Reading a nanobody interface on pantothenate kinase, one variant at a time

The target is pantothenate kinase from the bacterium Donghicola mangrovi, shown here as a sequence that may be only one domain of the protein. Pantothenate kinase carries out the first step in making coenzyme A. The binder is a nanobody, a single antibody domain of 114 residues. Every structure and every binding outcome below comes from computation; nothing has been measured at the bench.

Target sequence: MSQVASSIGGLYAFDLGNSRFAFGLCTHEDLSGGPNAIRQFVRLFDKITPKPLATIDSILALPVLNSVLMPLDDMPEARLIARVPVPAHFAAAPRFRMGGGGLGPYWLVEGIGIEAEFVEGPVTEAEVAATPDIVDYGIAEIRQLYEFRLTPQRLFELNARLDALDQMMDAL

Starting nanobody: QVQLVETGGGLVQPGGSLRLSCTASGFYYRITHETWYRQAPGKQRELVAVILAGKGRTNYTDSVRGRFTISRDNTKNMVYLQMNSLKPEDTAVYYCNVNSSDSWGQGTQVTVSS

Computed backbone of the complex, before any changes:
């Protein structure tokens, strides 16, 4: 059985449409769904450029806007532009929030794929809000992240406001 | 796209038990977790129990911990919620969900009446 080449360390340019491009670094992979269902954990950098070109060092120096799971192998809008060693500050097992937006309780999960475990002990709402969610993102969701500059915190707050609005509409 | 069917609800006395089942059909290419939610009249839908793929780790909201058990039968592609020591406060429509998706079934009514 052949082994699929890893996406870890891949630096990607994402076509956001209308001559807008963003960059992301794949730091982890979830292989639990098999070779046809790989999901990549990608650090999306907080910058939009008019071309899918930039120096590697300039990209890696940017702050992260958000980090999300995505199916890179199924995304024609994503183009590999370089492969780099994963910076040490991204190497630790990622954490994900589960729950949120009024659907809670909230939990944190540490690790990816079959190695994922619940974080033991109490978690605060602030920790949860600062943590990326466990949901898969396609290109449409990625475009929204950049359009509204949605950090994990801002996305958490937005979802909480939308849930509150839905509750008001249901009460009418 | 995923179709979800919840079954096993019913009317039960306080202290009784029910076992809910969830069948997911359609395309669910990669399962990372399954959840049970519930919604009582006039309340928002709340998360009740979760099971992670892989090692099958579980977690529960505090109000059901020790009384409810989520489990998965991989051979039947079924998810269950065993509900013991039921209380009137557990009265709700119960829904299952896969991967925290926007796809919802019709749910199954659980009524605990004294």

Both chains are numbered sequentially as shown, so the nanobody numbers do not follow an antibody scheme. The modelled site on the target mixes two characters. One is greasy: M98, W107, V109, F118 and I134. The other is acidic: D30, D136, E115 and E117, with the basic R39 close by. The starting nanobody meets the greasy part with V50, L52 and H33, and the acids with R30, K55 and R57. Each variant below is built on the baseline, meaning the best design so far, and its mutations are kept only if it beats that baseline.

1. This variant carries T32N in CDR1 and R57K in CDR2. In the baseline, T32 only grazes the target's D30, while R57 forms a salt bridge with E117 and lies against E117 and F118. Are T32N and R57K together a gain-of-affinity change? Prediction: No, affinity is essentially unchanged, and the baseline stays. K57 keeps the salt bridge and both neighbors, and N32 makes only light contact with D30, L69 and the 134 to 136 stretch. The likely reason is that lysine and arginine carry the same positive charge, so E117 still has its partner.

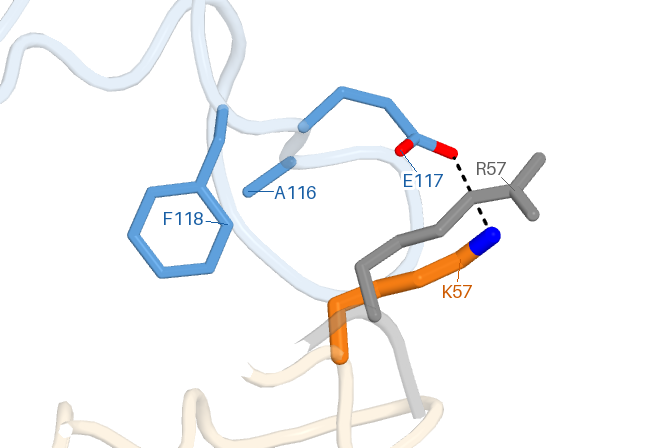
The R57K mutation beside the target's A116, E117 and F118, with the old side chain in gray, the new one in orange and the target's residues in blue. The close-ups each come from a single predicted structure, whose polar contacts are dashed; the text goes by what most predictions agree on, which may be fewer bonds.

2. Here Y29E and R30N change neighboring CDR1 residues, and N59S changes CDR2. Y29 rests against the target's N36 and A37. R30 forms salt bridges with D30 and D136 and also touches G33, A37 and R39. N59 sits against W107 and F118. Assuming this variant were built, would it beat the baseline at binding the target? Prediction: Probably not; it would fall short, so the baseline stays. The model finds no bound arrangement it trusts, so there are no new contacts to read. One likely factor is that asparagine has no charge to offer the two aspartates, but the three mutations cannot be separated.

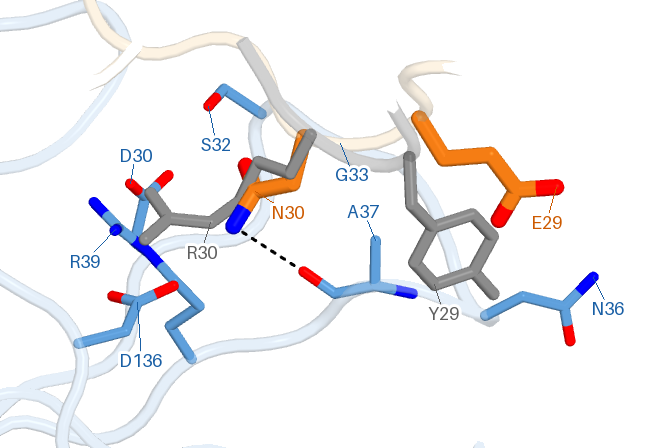
Y29E and R30N near the target's D30, S32, G33, N36, A37, R39 and D136.

3. This variant combines Y29D in CDR1 with L52S in CDR2. Y29 again covers the target's N36 and A37, while L52 sits among M98, V109, A116 and F118. Would you kindly tell me whether this variant is a gain or a loss for binding, in your view? Prediction: Seemingly a loss, and a large one; the baseline stays. No reliable bound structure comes out, so the new side chains' contacts are unknown. A plausible reason is that serine is small and polar where leucine meets a mostly greasy surface, though Y29D may share the blame.

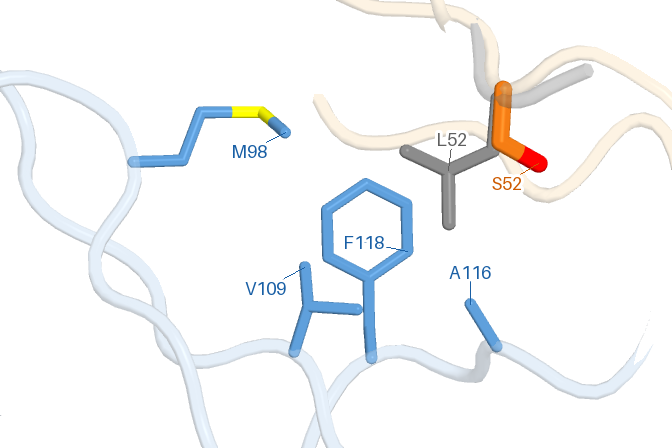
L52S, laid onto the earlier design's pose, near the target's M98, V109, A116 and F118.

4. R30P and N59H are the mutations here. The binder's R30 pairs with the target's D30 and D136 and touches G33, A37 and R39; its N59 lies against W107 and F118. Is this pair a gain-of-affinity change? Prediction: No, it reduces affinity by a wide margin, and neither mutation is kept. The modelled complex is too uncertain to supply new contacts. Proline has no positive charge, so losing the pairing with the aspartates is a likely contributor, but N59H changes at the same time.

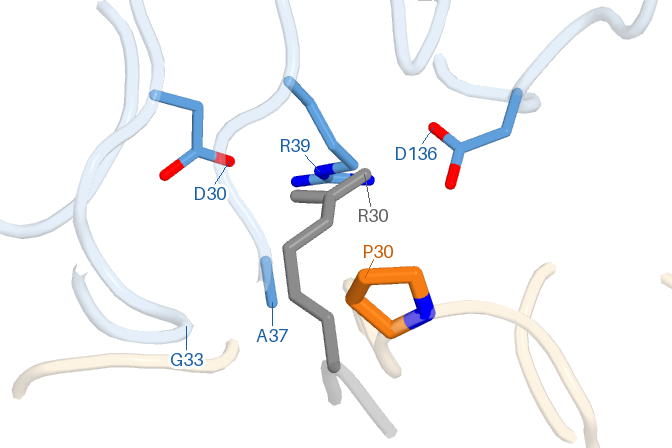
R30P near the target's D30, G33, A37, R39 and D136.

5. Two adjacent CDR1 residues become tyrosine: T32Y and H33Y. T32 has only a slight contact with the target's D30, and H33 lies against M98 and I134. Assuming this variant were built, would it beat the baseline at binding the target? Prediction: Most likely, yes. It becomes the new baseline. Y32 now packs against L69, I134, V135 and D136 and hydrogen-bonds to D136. Y33 keeps M98 and I134 and adds a hydrogen bond to the backbone of G99. Nearby, R30 gives up its salt bridge with D136 but keeps the one with D30, and gains a hydrogen bond to S32. Tyrosine offers both an aromatic face and a polar group, which likely suits this mixed surface. The pair is not split here, so neither tyrosine earns the credit alone.

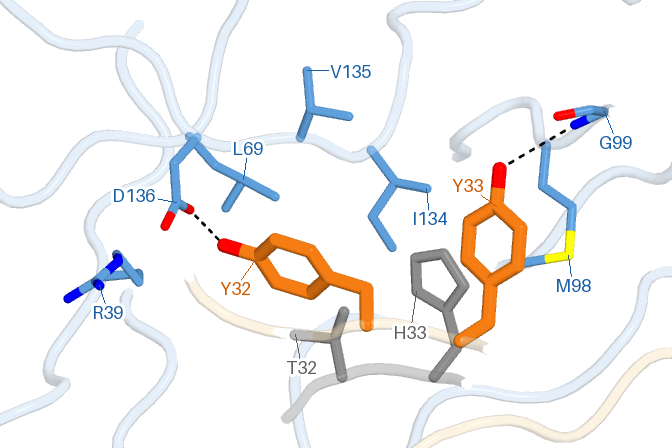
T32Y and H33Y near the target's R39, L69, M98, G99, I134, V135 and D136.

6. Y32F removes only a hydroxyl group, while R57W swaps a charged side chain for a large aromatic one. Y32 packs against the target's L69, I134, V135 and D136 and hydrogen-bonds to D136; R57 has its salt bridge with E117 and its contact with F118. Would you say this variant is a gain or a loss for binding? Prediction: Seemingly a loss, and a severe one; the baseline stays. The model does not settle on a dependable complex. Tryptophan cannot replace the positive charge facing E117, which is a likely part of the problem, though the share due to Y32F stays open.

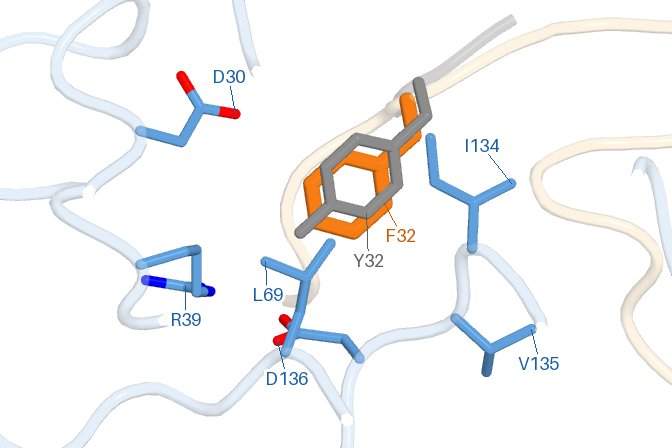
Y32F near the target's D30, R39, L69, I134, V135 and D136.

7. Three mutations come together: R30Q, N59Y and N99Q, the last in CDR3. R30 holds a salt bridge with the target's D30, hydrogen bonds to S32 and to the backbone of A37, and contact with R39. N59 covers W107 and F118, and N99 lightly meets I134 and V135. Is this trio a gain-of-affinity change? Prediction: No, it reduces affinity, and the baseline stays. Q30 keeps contact with R39 and its own backbone's hydrogen bond to D136, but loses the rest. Y59 and Q99 touch the same residues as before. The likeliest reason is that glutamine is neutral and cannot pair with D30.

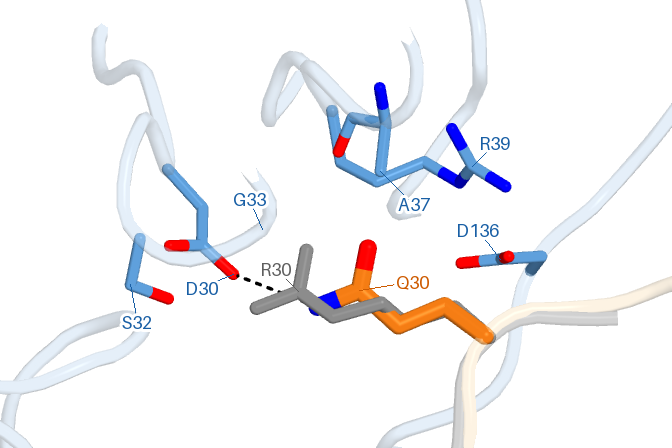
R30Q near the target's D30, S32, G33, A37, R39 and D136.

8. This variant carries R30Y, Y32W and K55R. R30 has the D30 salt bridge and hydrogen bonds just described, Y32 spans the target's L69 and residues 134 to 136, and K55 rests against I114. Assuming it were built, would it beat the baseline at binding the target? Prediction: Probably not; it would fall short, and nothing is carried forward. Yet the new contacts look rich. Y30 hydrogen-bonds to D30 and S32, W32 reaches D30 and R39 while keeping a hydrogen bond to D136, and R55 gains salt bridges with E115 and E117. Losing the charge at position 30 may outweigh these additions, but the contacts alone do not settle it.

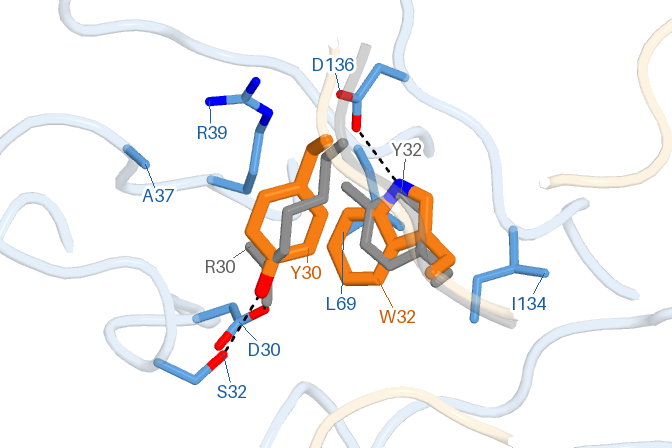
R30Y and Y32W near the target's D30, S32, A37, R39, L69, I134 and D136.

9. R30M meets L52P in this variant. R30 is the residue paired with the target's D30, and L52 is the one set among M98, V109, A116 and F118. Is the variant a gain or a loss for binding, in your view? Prediction: Seemingly a loss, and a large one; the baseline stays. No trustworthy bound structure emerges to show what M30 or P52 does. Methionine is greasy and uncharged, so it likely leaves D30 without its partner, but L52P could matter just as much.

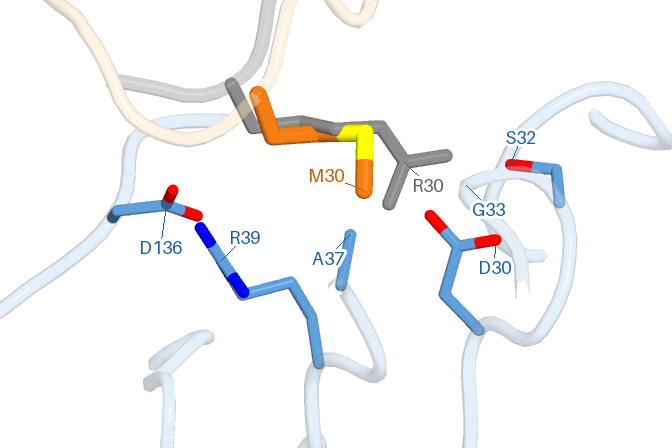
R30M near the target's D30, S32, G33, A37, R39 and D136.

10. Both CDR1 tyrosines become aliphatic: Y32I and Y33L. Y32 packs against the target's L69, I134, V135 and D136 with a hydrogen bond to D136, and Y33 lies against M98 and I134 with a hydrogen bond to the backbone of G99. Is this double change a gain-of-affinity one? Prediction: No, it reduces affinity heavily, and both tyrosines stay. The complex is modelled without confidence, so new contacts cannot be listed. Isoleucine and leucine are greasy but cannot hydrogen-bond through their side chains, and that loss is a likely factor. The variant does not say which tyrosine matters more.

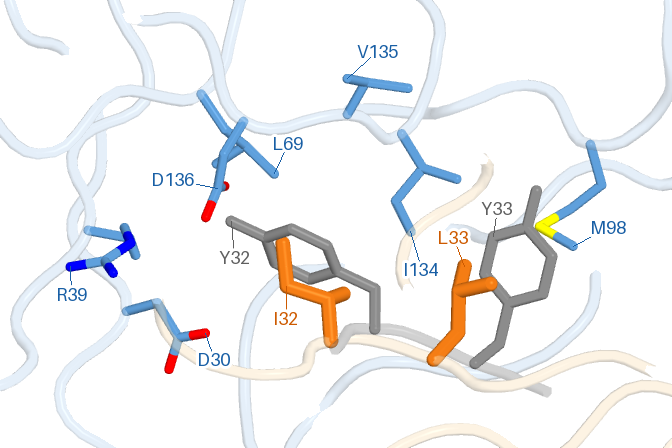
Y32I and Y33L near the target's D30, R39, L69, M98, I134, V135 and D136.

11. G54A adds a single methyl group in CDR2, and R57K returns in a new setting. G54 makes only fleeting contact with the target's I114, while R57 pairs with E117 and lies against E117 and F118. Assuming this variant were built, would it beat the baseline at binding the target? Prediction: Most likely, yes. Both mutations enter the new baseline. A54 now rests against G113 and I114, and K57 keeps the E117 salt bridge and the F118 contact. The extra methyl probably helps by covering more of I114. R57K looked neutral beside T32N, which hints that A54 matters more, but G54A is never tested alone.

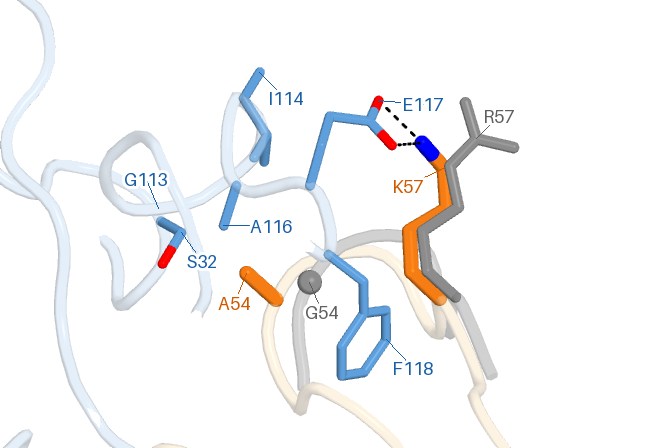
G54A and R57K near the target's S32, G113, I114, A116, E117 and F118.

12. Y32T and K57R are paired here. Y32 has its broad contact with the target's L69, I134, V135 and D136 plus the hydrogen bond to D136; K57 has its salt bridge with E117 and its contact with F118. Would you call the variant a gain or a loss for binding? Prediction: Seemingly neither; a wash, so the baseline stays. T32 touches only I134, while R57 keeps E117 and F118. Meanwhile R30 regains a salt bridge with D136, and that restored charge pairing may offset what the smaller threonine gives up. Y32 therefore looks less essential than its many contacts suggest.

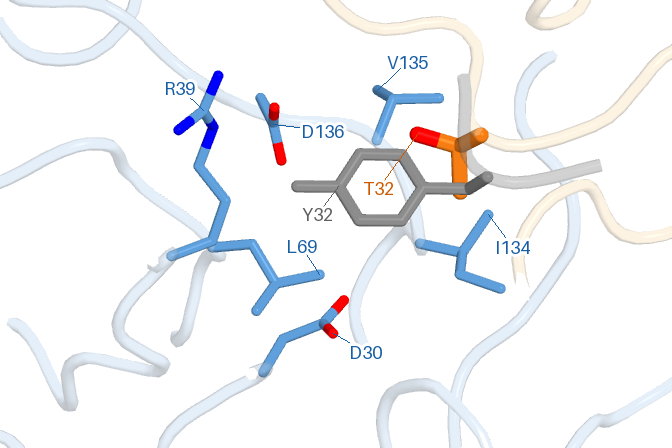
Y32T near the target's D30, R39, L69, I134, V135 and D136.

13. Y33V and L52M swap one greasy or aromatic residue for another. Y33 touches the target's M98 and I134 and hydrogen-bonds to the backbone of G99; L52 lies among M98, V109, A116 and F118. Is this pair a gain-of-affinity change? Prediction: No, it reduces affinity by a large margin, and the baseline stays. V33 keeps only M98. M52 holds V109, A116 and F118, adds E117 and loses M98. Valine is smaller and has no polar group, so the loss at position 33 is a likely cause, with L52M's share unresolved.

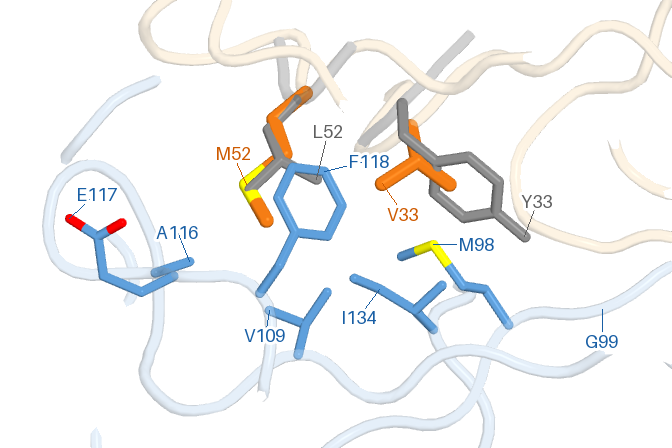
Y33V and L52M near the target's M98, G99, V109, A116, E117, F118 and I134.

14. Y28P, Y32R and A53V are the mutations here. Y28 and A53 have no steady contact with the target, whereas Y32 has its contacts with L69 and residues 134 to 136. Assuming this variant were built, would it beat the baseline at binding the target? Prediction: Most likely, yes. All three mutations join the new baseline. R32 forms salt bridges with D30 and D136 and touches I134, despite sitting near the similarly charged R39. Elsewhere, the binder's Y37 now meets L103. A positive charge facing two acids is a likely benefit, but P28 and V53 still touch nothing steadily, so the contacts cannot show what they contribute.

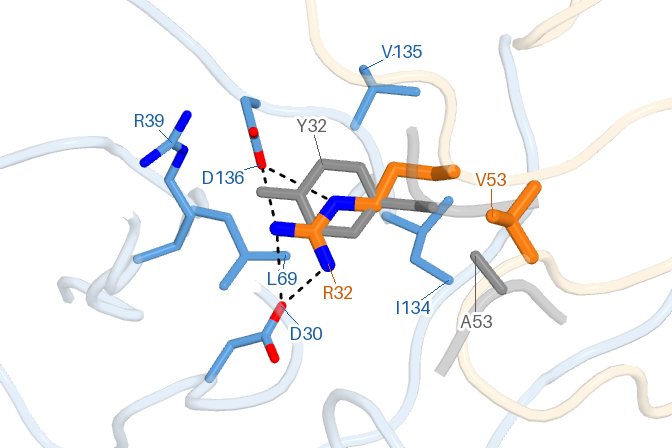
Y32R and A53V near the target's D30, R39, L69, I134, V135 and D136.

15. Two CDR2 residues change: K57Y and N59I. K57 forms the salt bridge with the target's E117 and lies against E117 and F118; N59 covers W107 and F118. Is the variant a gain or a loss for binding, in your view? Prediction: Seemingly a loss, and a large one; the baseline stays. The model offers no bound pose worth interpreting. Tyrosine is aromatic but carries no positive charge for E117, a likely weakness, while the effect of N59I remains unknown.

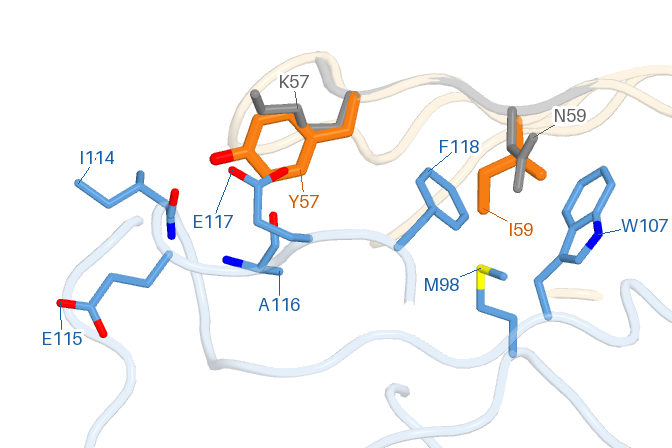
K57Y and N59I, laid onto the earlier design's pose, near the target's M98, W107, I114, E115, A116, E117 and F118.

16. Y33L is tried again, now with S100P in CDR3. Y33 hydrogen-bonds to the backbone of the target's M98 and G99 and packs against M98, P105 and I134. S100 hydrogen-bonds to the backbone of G104. Is this pair a gain-of-affinity change? Prediction: No, it reduces affinity greatly, and neither mutation is kept. L33 still touches M98 and I134 but loses P105 and both hydrogen bonds. P100 rests against V135 and loses its bond to G104. Greasy contact without polar contact is probably too little here, and both positions lose the polar part.

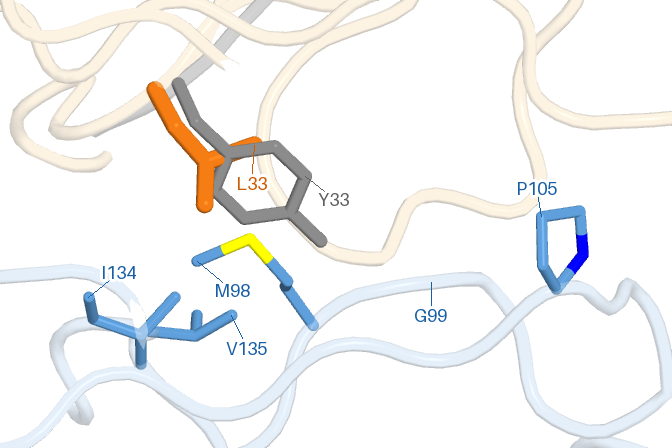
Y33L near the target's M98, G99, P105, I134 and V135.

17. This variant carries A54S and K57H. A54 rests against the target's G113 and I114, and K57 has its salt bridge with E117 and its contact with F118. Assuming it were built, would it beat the baseline at binding the target? Prediction: Probably not; it would fall far short, and the baseline stands. S54 makes only faint contact with G113 and I114, and H57 keeps F118 but loses E117. Histidine is mostly uncharged near neutral pH, so the missing charge is a likely cause, with A54S possibly adding to it.

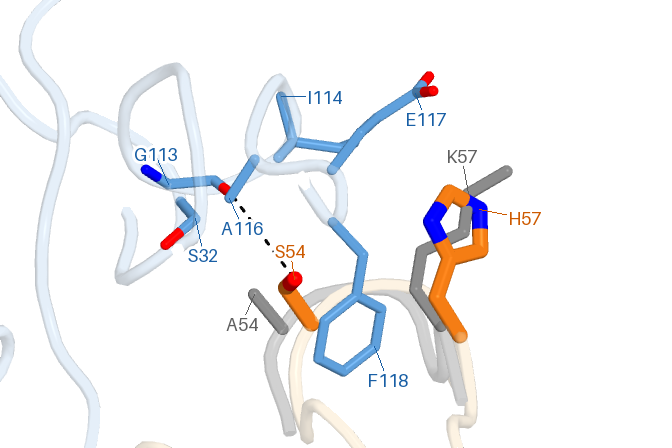
A54S and K57H near the target's S32, G113, I114, A116, E117 and F118.

The overall best design is the variant with Y28P, Y32R and A53V, which also carries H33Y, G54A and R57K from earlier rounds. It is predicted to bind far better than the starting nanobody.

Final nanobody: QVQLVETGGGLVQPGGSLRLSCTASGFPYRIRYETWYRQAPGKQRELVAVILVAKGKTNYTDSVRGRFTISRDNTKNMVYLQMNSLKPEDTAVYYCNVNSSDSWGQGTQVTVSS

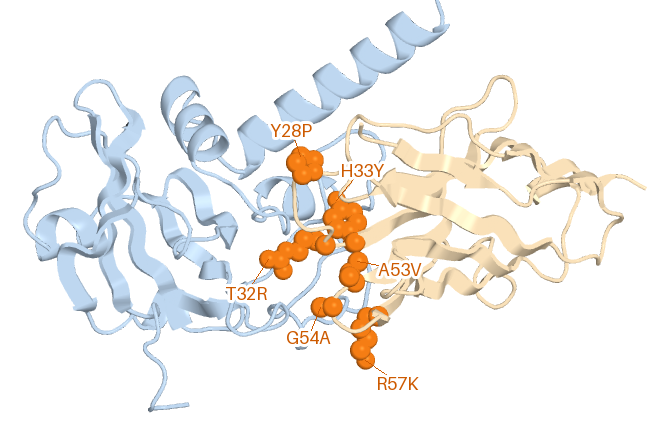
The whole final complex, with the target in pale blue, the binder in pale orange and the side chains that differ from the start as orange spheres.

What this target wants from a binder

The predictions favor positive charge at three binder positions. R30 faces the target's D30, and all five replacements tried there sit in variants that lose ground. Position 57 faces E117: lysine and arginine both serve, while tryptophan, tyrosine and histidine all appear in variants that do far worse. Position 32 is more forgiving. Arginine, facing D30 and D136, is in the best design, yet tyrosine and threonine come out about level with each other in paired tests.

Between the charges, the predictions favor Y33, which combines greasy contact with hydrogen bonds to the target's backbone at M98 and G99; leucine and valine there always accompany large losses. L52 belongs against V109 and F118, and serine, proline and methionine all fare badly in company. A small greasy alanine at 54 seems to suit G113 and I114. N59, against W107 and F118, and S100, bonded to G104's backbone, are best left alone, since no variant changing them improves.

What to avoid is neutral side chains opposite the acids, and purely greasy ones at position 33. Nearly all these mutations were tested in combination, so each lesson is a lean rather than a proof.